# Shaping a minibinder against a DUF2283 domain

A methionine flanked in sequence by acidic residues is the most distinctive feature of the site studied here, on a DUF2283 domain-containing protein from Actinomycetes. Its binding partner is a 93-residue minibinder. No experiments inform this account: structures and binding effects alike are computational predictions.

Target sequence: MFIEARIPLVCSYDSDADAAYIYLDHPIPAGAAEQLVPFEPEDGMFNLDLNADGHVLGVEIIGARKYLPPALLQAILAQSQDTNE

Starting binder: GPPNRIIAYVDEDGNVNVYPIYIPGAPPVLSILYRRKEKGKTVTTVARKLLTEEEVEEVLNDPEKLKELIKEELKEKGVKVPKELKVEIKPPQ

The predicted pose of the binder on its target:
């Protein structure tokens, strides 16, 4: 069975550090992330934060201007301008 | 909130720009990206170290400790580290 859904996610982006964070669980409870799973693209750093049960809690993307799809990054930037940061 | 992600960009001249970030609920991590040119190509070496909350406070309040930690992590990756690192810790956003 194939299922497609549209689910809003919480994302953050720090433009000076060029680092985005995509939450799969938000907020992450204090101490919940017990493992860091790395992936190393050519010019950046991706980190998965996992809990004790192996669930992915969030994805950190360092090098977001290079590695995030431009439409997603623009959506994050546009929404932050519509709220008090 | 207090910073829990420390992103350090190191260039081949030994400049280190450090960005402390607060990601609610995420564990403390030092992330190091060392960019340099080798044989005409840009090469990036990455290193990461899980920190305790106490260690984050220590390195953000003592750039010399942060500098030594960055050197140690990059040396474990087998790369030649610039002899002198000049650390600048940016204010949190």
């Amino acid at each position: 069975m194939f299922i497609e859904a549209r689910i809003p996610l919480v994302c953050s982006y720090d433009s000076d550090a060029d680092a985005a964070y995509i939450y799969l669980d938000h907020p992450i409870p204090a101490g919940a992330a017990e493992q860091l799973v790395p992936f190393e693209p050519e010019d950046g750093m991706f980190n998965l934060d996992l809990n004790a049960d192996g669930h992915v809690l969030g994805v950190e993307i360092i090098g977001a201007r290079k590695y995030l799809p431009p439409a997603l990054l623009q959506a994050i930037l546009a929404q932050s301008q519509d709220t008090n940061e | 909130g207090p910073p829990n992600r420390i992103i350090a960009y190191v260039d081949e001249d030994g400049n280190v720009n450090v960005y402390p970030i607060y990601i609610p609920g995420a564990p403390p991590v030092l992330s190091i990206l060392y960019r340099r040119k080798e044989k005409g190509k840009t090469v990036t070496t990455v290193a990461r170290k899980l920190l305790t909350e106490e260690e984050v406070e220590e390195v953000l309040n003592d750039p010399e400790k942060l500098k030594e930690l960055i050197k140690e992590e990059l040396k474990e990756k087998g790369v030649k580290v610039p002899k002198e690192l000049k650390v600048e810790i940016k204010p949190p956003q």

The starting binder surrounds that methionine, the target's Met45, with Ser31, Leu33, Val46 and Arg48 from its third and fourth strands. Its first two strands reach the target's Ile62 and the stretch from Asp14 to Ala17, and the loop that follows lies by the target's Tyr21, Tyr23 and Ala33. Binder Arg5 forms salt bridges with target Asp49 and Glu60, Arg35 with target Asp43, and Arg48 with target Glu40.

Each trial mutates the incumbent, the best binder so far, and is compared with it. Mutations are carried forward only when the variant becomes the new incumbent.

## Gly25→Trp + Val46→Lys

With Gly25→Trp + Val46→Lys, predicted binding improves, and the variant becomes the incumbent. In the binder's loop, Gly25 only grazes the target, whereas tryptophan lies against target Tyr21, Tyr23 and Ile28, hydrogen-bonds to Tyr21, and pairs its backbone with Ala32 and Ala33. On the fourth strand, lysine keeps valine's contacts with target Glu40 and Met45 and adds hydrogen bonds to the backbone of Pro41 and Glu42. Either mutation could account for the gain.

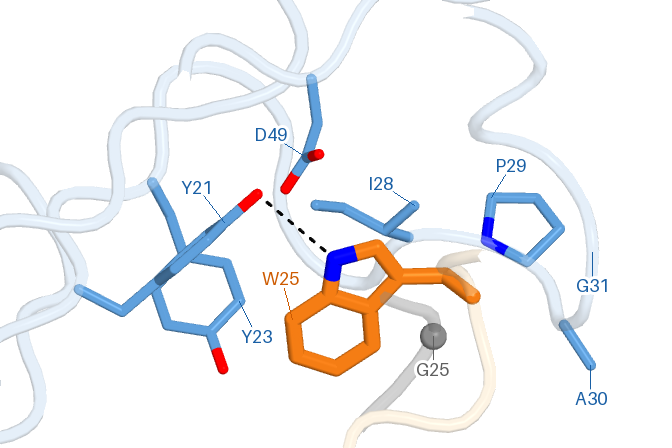
Gly25→Trp near target Tyr21, Tyr23 and Ile28, with the old side chain in gray, the new one in orange and target residues in blue. Each close-up shows one of several predicted models, with close polar atoms joined by dashes; a bond that most other predictions lack is treated as absent in the text.

## Tyr19→Met

Carrying Tyr19→Met, the modelled complex appears about as stable as the incumbent. Both side chains rest on target Asp16 and Ala17 from the second strand, although the binder's Gln93 loses its hydrogen bond to Asp16. This contact seems not to require an aromatic ring. Tyrosine stays.

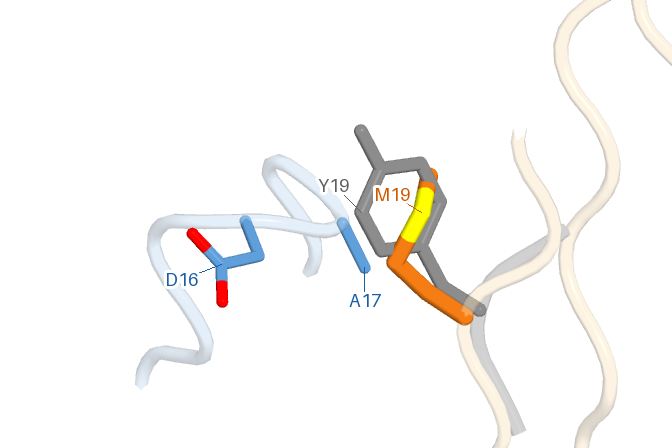
Tyr19→Met beside target Asp16 and Ala17.

## Trp25→Tyr

Trp25→Tyr is a predicted loss for binding. Tyrosine lies along target Ile28, Pro29 and Ala30, giving up tryptophan's contacts with Tyr21 and Tyr23 and the backbone hydrogen bonds to Ala32 and Ala33. The binder's Pro24 also loses its backbone bond to target Gly31. This particular ring may hold the loop in a less favorable position.

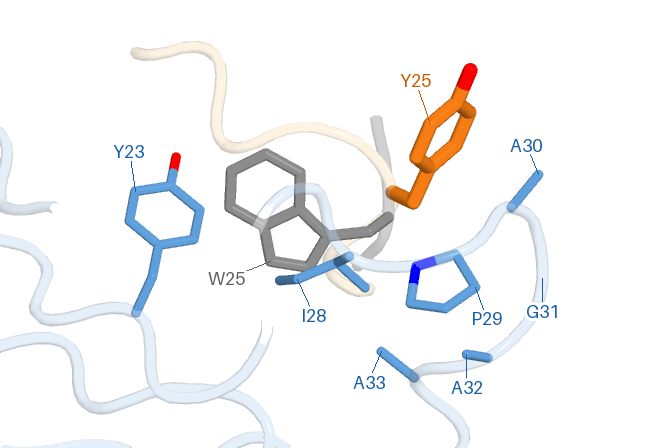
Trp25→Tyr with target Tyr23 and the segment from Ile28 to Ala33.

## Pro27→Leu

For Pro27→Leu, the computed verdict is beneficial, and leucine joins the incumbent. This loop position exchanges contact with target Ala33 for contact with Gln35, while the binder's Ile23 regains its hold on target Tyr21. Leucine offers a longer nonpolar side chain and releases proline's constraint on the backbone, either of which could help the loop settle.

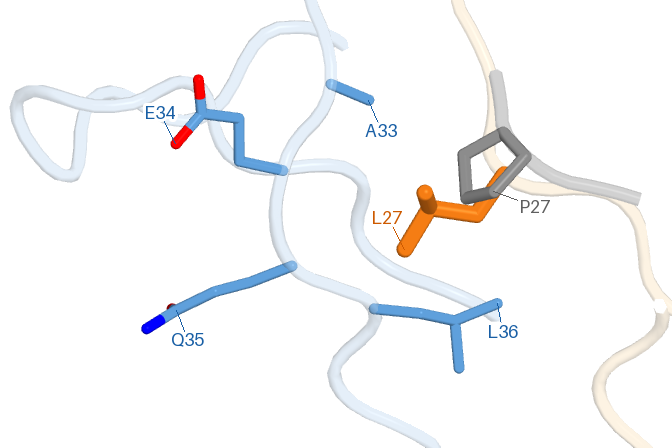
Pro27→Leu beside target Ala33, Glu34, Gln35 and Leu36.

## Ile7→Met + Ile32→Asn

With Ile7→Met + Ile32→Asn, predicted binding suffers severely. Methionine on the first strand still meets target Ile62, and position 32 on the third remains marginal to target Met45, so the contacts do not explain the loss. Both mutations remove a β-branched residue well suited to a strand, and the binder's own sheet may be weakened.

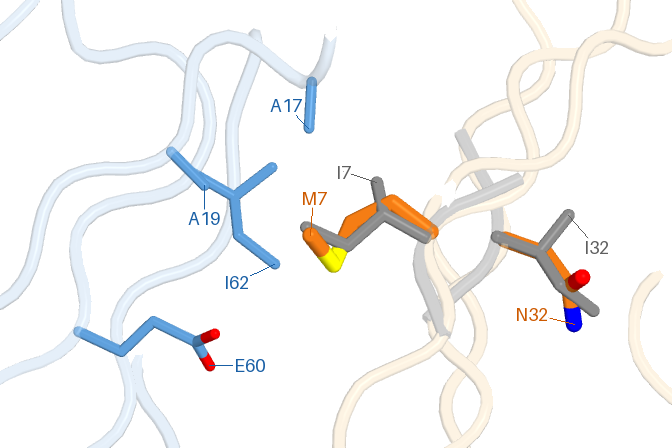
Ile7→Met + Ile32→Asn, shown with target Ala17, Ala19, Glu60 and Ile62.

## Lys46→Ile

Carrying Lys46→Ile, the complex is predicted to be far less stable than the incumbent. Isoleucine touches target Glu40 and Gly44 but leaves Met45, and it has no amino group to bond with the backbone of Pro41 and Glu42. Nearby, binder Leu33 also loses Met45, and Arg48 loses its hydrogen bond to target Asn47. Lysine probably suits this spot because its hydrocarbon stem covers the methionine while its positive tip reaches an acidic loop.

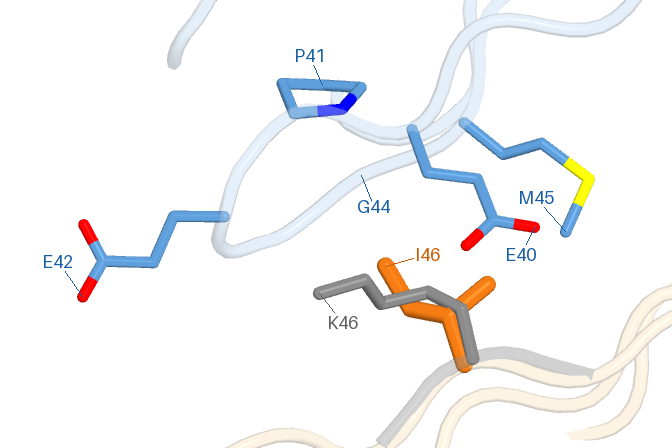
Lys46→Ile against target Glu40, Pro41, Glu42, Gly44 and Met45.

## Trp25→Ile

Trp25→Ile is computed to be roughly binding-neutral, so tryptophan remains. Isoleucine loses the hydrogen bond to target Tyr21 but still lies against Tyr21, Tyr23 and Ile28, reaches Leu57, and bonds through its backbone to Ala32 and Ala33. Unlike tyrosine, it preserves the loop's seating, which suggests that neither the indole ring nor its hydrogen bond is essential.

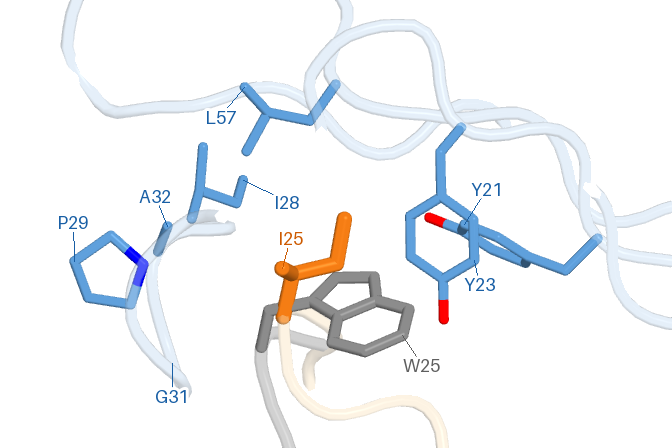
Trp25→Ile among target Tyr21, Tyr23, Ile28 and Leu57.

## Arg48→Lys

The predicted verdict on Arg48→Lys is detrimental. Lysine keeps this fourth-strand position's salt bridge to target Glu40 and its contacts with Pro38 and Met45, and it touches Leu36. The hydrogen bond to target Asn47 disappears, however, as does binder Leu33's contact with Met45. Charge alone seems insufficient where arginine's broad guanidinium group can serve several partners at once.

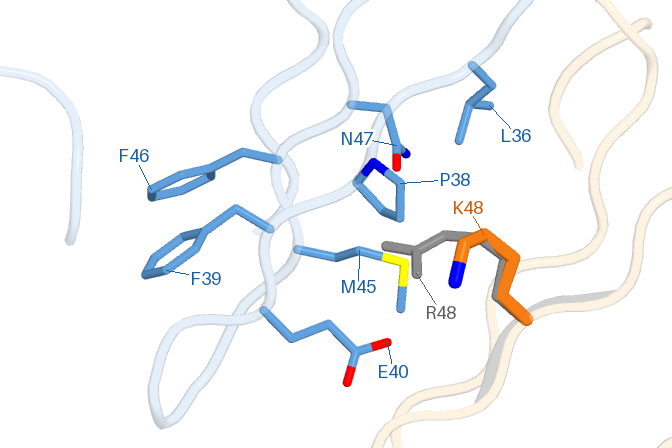
Arg48→Lys with target Leu36, Pro38, Glu40, Met45 and Asn47.

## Thr44→Asn

With Thr44→Asn, binding is expected to suffer. Asparagine still hydrogen-bonds to target Asp43 but lacks threonine's close packing against it. Threonine's branched shape may both fit the aspartate better and support the binder's fourth strand.

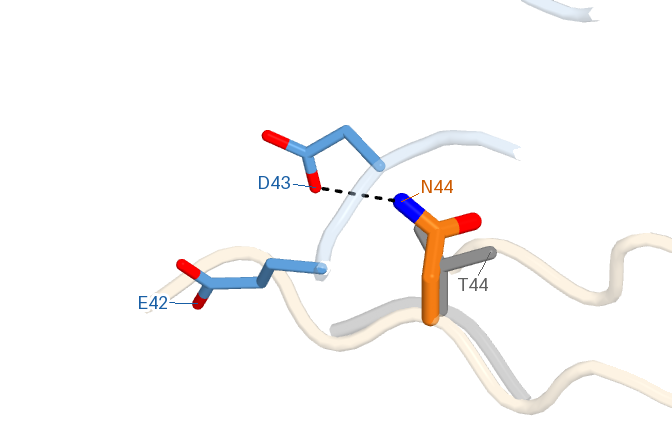
Thr44→Asn beside target Glu42 and Asp43.

## Ala26→Tyr + Ala47→Phe

Carrying Ala26→Tyr + Ala47→Phe, the modelled complex appears much less stable than the incumbent. Neither ring gains a firm contact: Tyr26 in the loop skims target Gly31 and Ala33, and Phe47 on the fourth strand hardly reaches Met45. Binder Ile23 loses contact with target Tyr21, and Trp25 loses its hydrogen bond to it. Added bulk may distort the loop or the sheet, but the two effects cannot be separated.

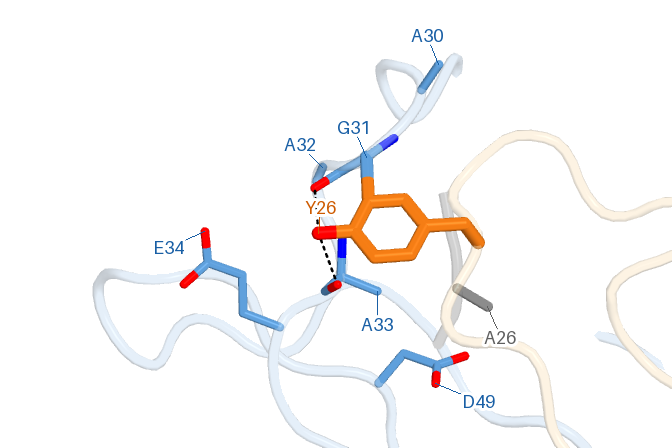
Ala26→Tyr near target Gly31, Ala33 and Asp49.

## Leu33→Phe

Leu33→Phe is a loss for modelled binding. From the third strand, phenylalanine meets the same target residues as leucine: Gly44, Met45 and Ile62. Around it, binder Arg35 loses its salt bridge to target Asp43, Thr44 no longer rests on that aspartate, and Val29 parts from target Leu36. The larger ring plausibly displaces its neighbors.

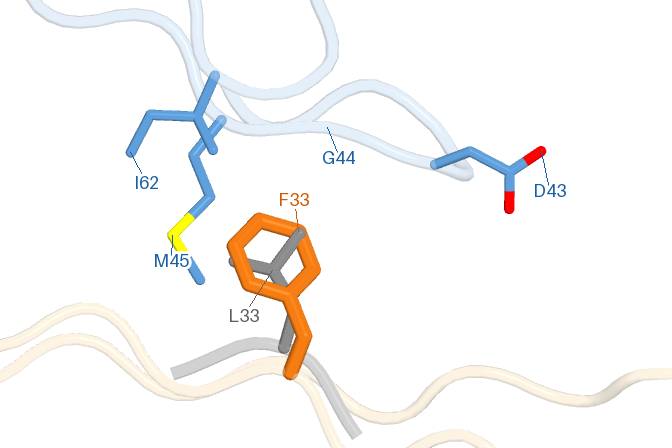
Leu33→Phe against target Gly44, Met45 and Ile62.

## Lys46→Ser + Glu73→Val

The computed verdict on Lys46→Ser + Glu73→Val is detrimental. Serine retains only target Glu40, losing Met45 and the backbone bonds to Pro41 and Glu42. Position 73, in the binder's second helix, has no lasting target contact in either form. A new salt bridge from binder Lys77 to target Glu40 does not rescue the variant. The shortened side chain at 46 is the likelier cause, though it is not isolated here.

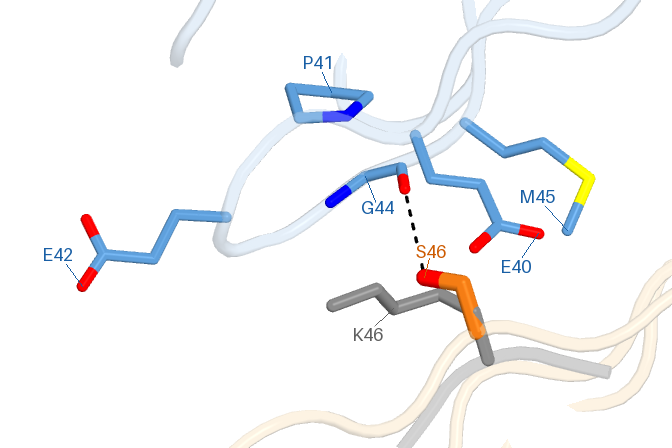
Lys46→Ser beside target Glu40, Pro41, Glu42 and Met45.

## Tyr9→Phe

With Tyr9→Phe, predicted binding suffers. The first-strand ring stays on target Ala17 and also touches Ile62, but without the hydroxyl it no longer hydrogen-bonds to the backbone of Ala17. That polar link appears to be worth more than the extra nonpolar contact.

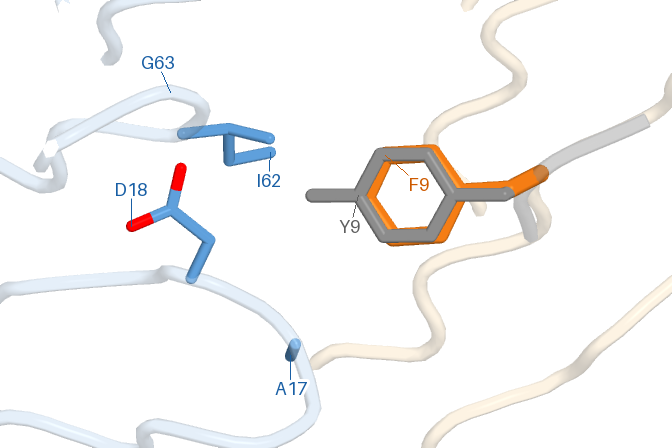
Tyr9→Phe with target Ala17, Asp18 and Ile62.

## Val29→Trp + Leu33→Ile

Carrying Val29→Trp + Leu33→Ile, the computed complex appears less stable than the incumbent. On the third strand, tryptophan adds target Pro38 to valine's contact with Leu36, while isoleucine keeps Gly44 and Ile62 but loses Met45. Binder Arg48 also loses its bond to target Asn47. Poorer coverage of the methionine is a plausible cause, although the bulky tryptophan may contribute.

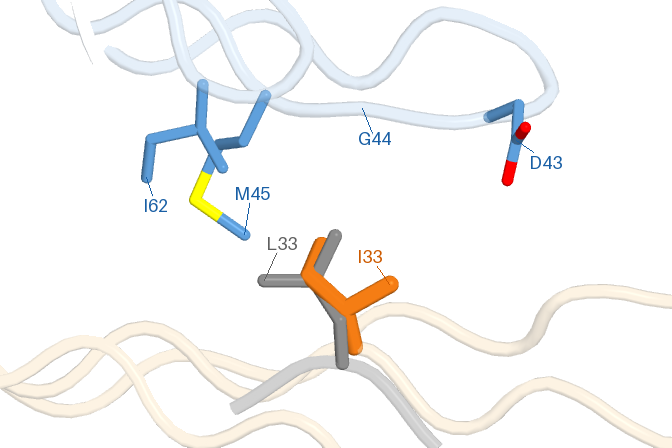
Leu33→Ile near target Gly44, Met45 and Ile62.

## Leu27→Met

Leu27→Met is predicted to be about neutral for binding, and leucine is kept. Methionine extends the loop's contact from target Gln35 to Glu34 and Leu36 without evident benefit. Either flexible nonpolar side chain seems adequate here.

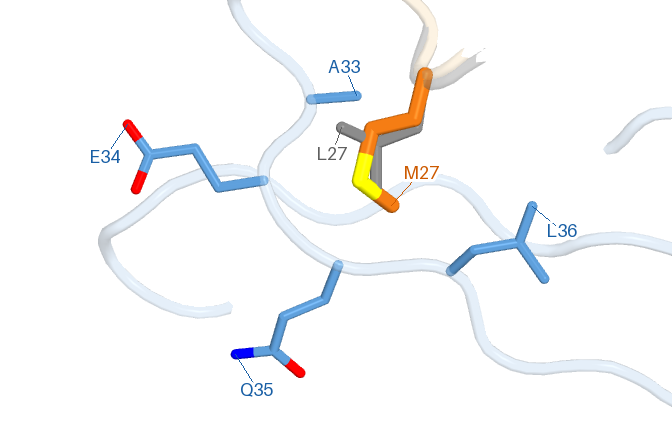
Leu27→Met along target Ala33, Glu34, Gln35 and Leu36.

## Tyr22→Glu + Trp25→Gly

For Tyr22→Glu + Trp25→Gly, the predicted verdict is beneficial, and both mutations enter the incumbent. Loop position 22 has no persistent target contact before or after. Restoring glycine at 25 surrenders tryptophan's packing on target Tyr21, Tyr23 and Ile28, along with its hydrogen bonds. Meanwhile, binder Ile23 gains target Tyr23, Leu27 gains Ala33, and Ile21 gains Asp14.

The loop may settle differently with a flexible glycine, or glutamate may act on the binder's own structure; the contacts do not settle which. Tryptophan is dispensable in this setting, which points to Lys46 as the lasting contribution of the first trial.

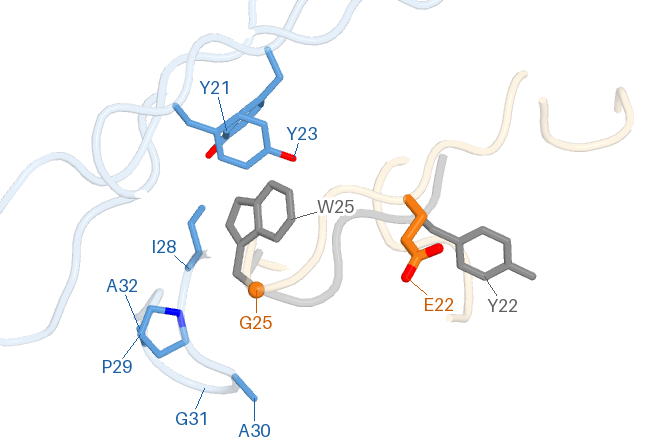
Trp25→Gly + Tyr22→Glu, shown with target Tyr21, Tyr23, Ile28 and Pro29.

## Leu33→Glu + Lys46→Leu

With Leu33→Glu + Lys46→Leu, modelled binding suffers. Glutamate leaves target Gly44 and Ile62 and scarcely meets Met45. Leucine at 46 touches target Glu40, Asp43 and Met45 but forfeits the backbone bonds to Pro41 and Glu42. Binder Arg35 and Thr44 also lose their polar links to target Asp43. Both mutations make the binder more negative opposite an acidic loop, and one places a charge on a nonpolar patch, so either could be responsible.

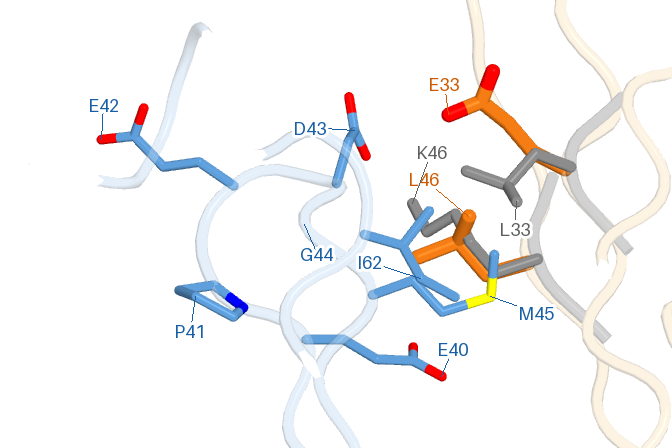
Leu33→Glu + Lys46→Leu with the target's Glu40 to Met45 segment and Ile62.

## Ala26→Ser + Lys77→Arg

Carrying Ala26→Ser + Lys77→Arg, the predicted complex appears about as stable as the incumbent, which stands. Serine in the loop, like alanine, only brushes target Tyr21, Ala33 and Asp49. Arginine in the second helix turns a glancing contact with target Glu40 into a salt bridge. It may add little because binder Lys46 and Arg48 already engage that glutamate.

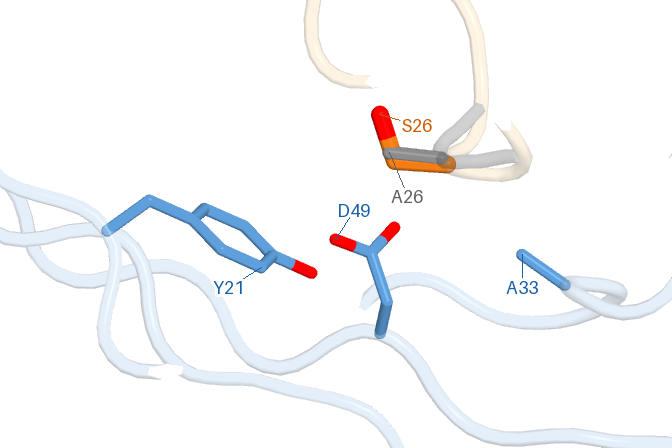
Ala26→Ser near target Tyr21, Ala33 and Asp49.

## The resulting design

The best design overall comes from the Tyr22→Glu + Trp25→Gly trial. With position 25 back at glycine, it differs from the start by Tyr22→Glu + Pro27→Leu + Val46→Lys. It is predicted to bind far better than the starting binder, and its interface is modelled with confidence.

Final binder: GPPNRIIAYVDEDGNVNVYPIEIPGALPVLSILYRRKEKGKTVTTKARKLLTEEEVEEVLNDPEKLKELIKEELKEKGVKVPKELKVEIKPPQ

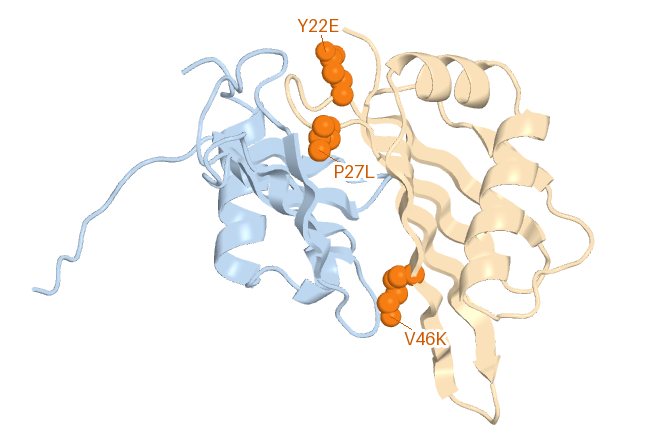
The whole final complex, with the target in pale blue, the binder in pale orange and the side chains that differ from the start as orange spheres.

## What this target wants from a binder

The predictions favor a binder that covers target Met45 while supplying hydrogen-bond donors to the acidic loop beside it. They prefer lysine at binder position 46 to reach the backbone of Pro41 and Glu42, arginine at 48 to join Glu40 and Asn47, and leucine at 33 to span Gly44, Met45 and Ile62. Threonine at 44 and tyrosine at 9 are favored for their fit to target Asp43 and Ala17, respectively. Binder Arg5 and Arg35 provide further salt bridges, though neither is tested by mutation.

Elsewhere the models allow more latitude. Binder position 27 does well with leucine or methionine along target Ala33 to Leu36, position 19 accepts tyrosine or methionine, and position 25 needs no large side chain, at least alongside Glu22.

The predictions disfavor replacing Lys46, changing the shape or charge of Leu33, and putting tyrosine at 25. They also warn against the paired rings at 26 and 47 and the joint replacement of Ile7 and Ile32. Additional contacts bring no assured gain, and even conservative substitutions are predicted to weaken binding around the target's methionine and acidic loop.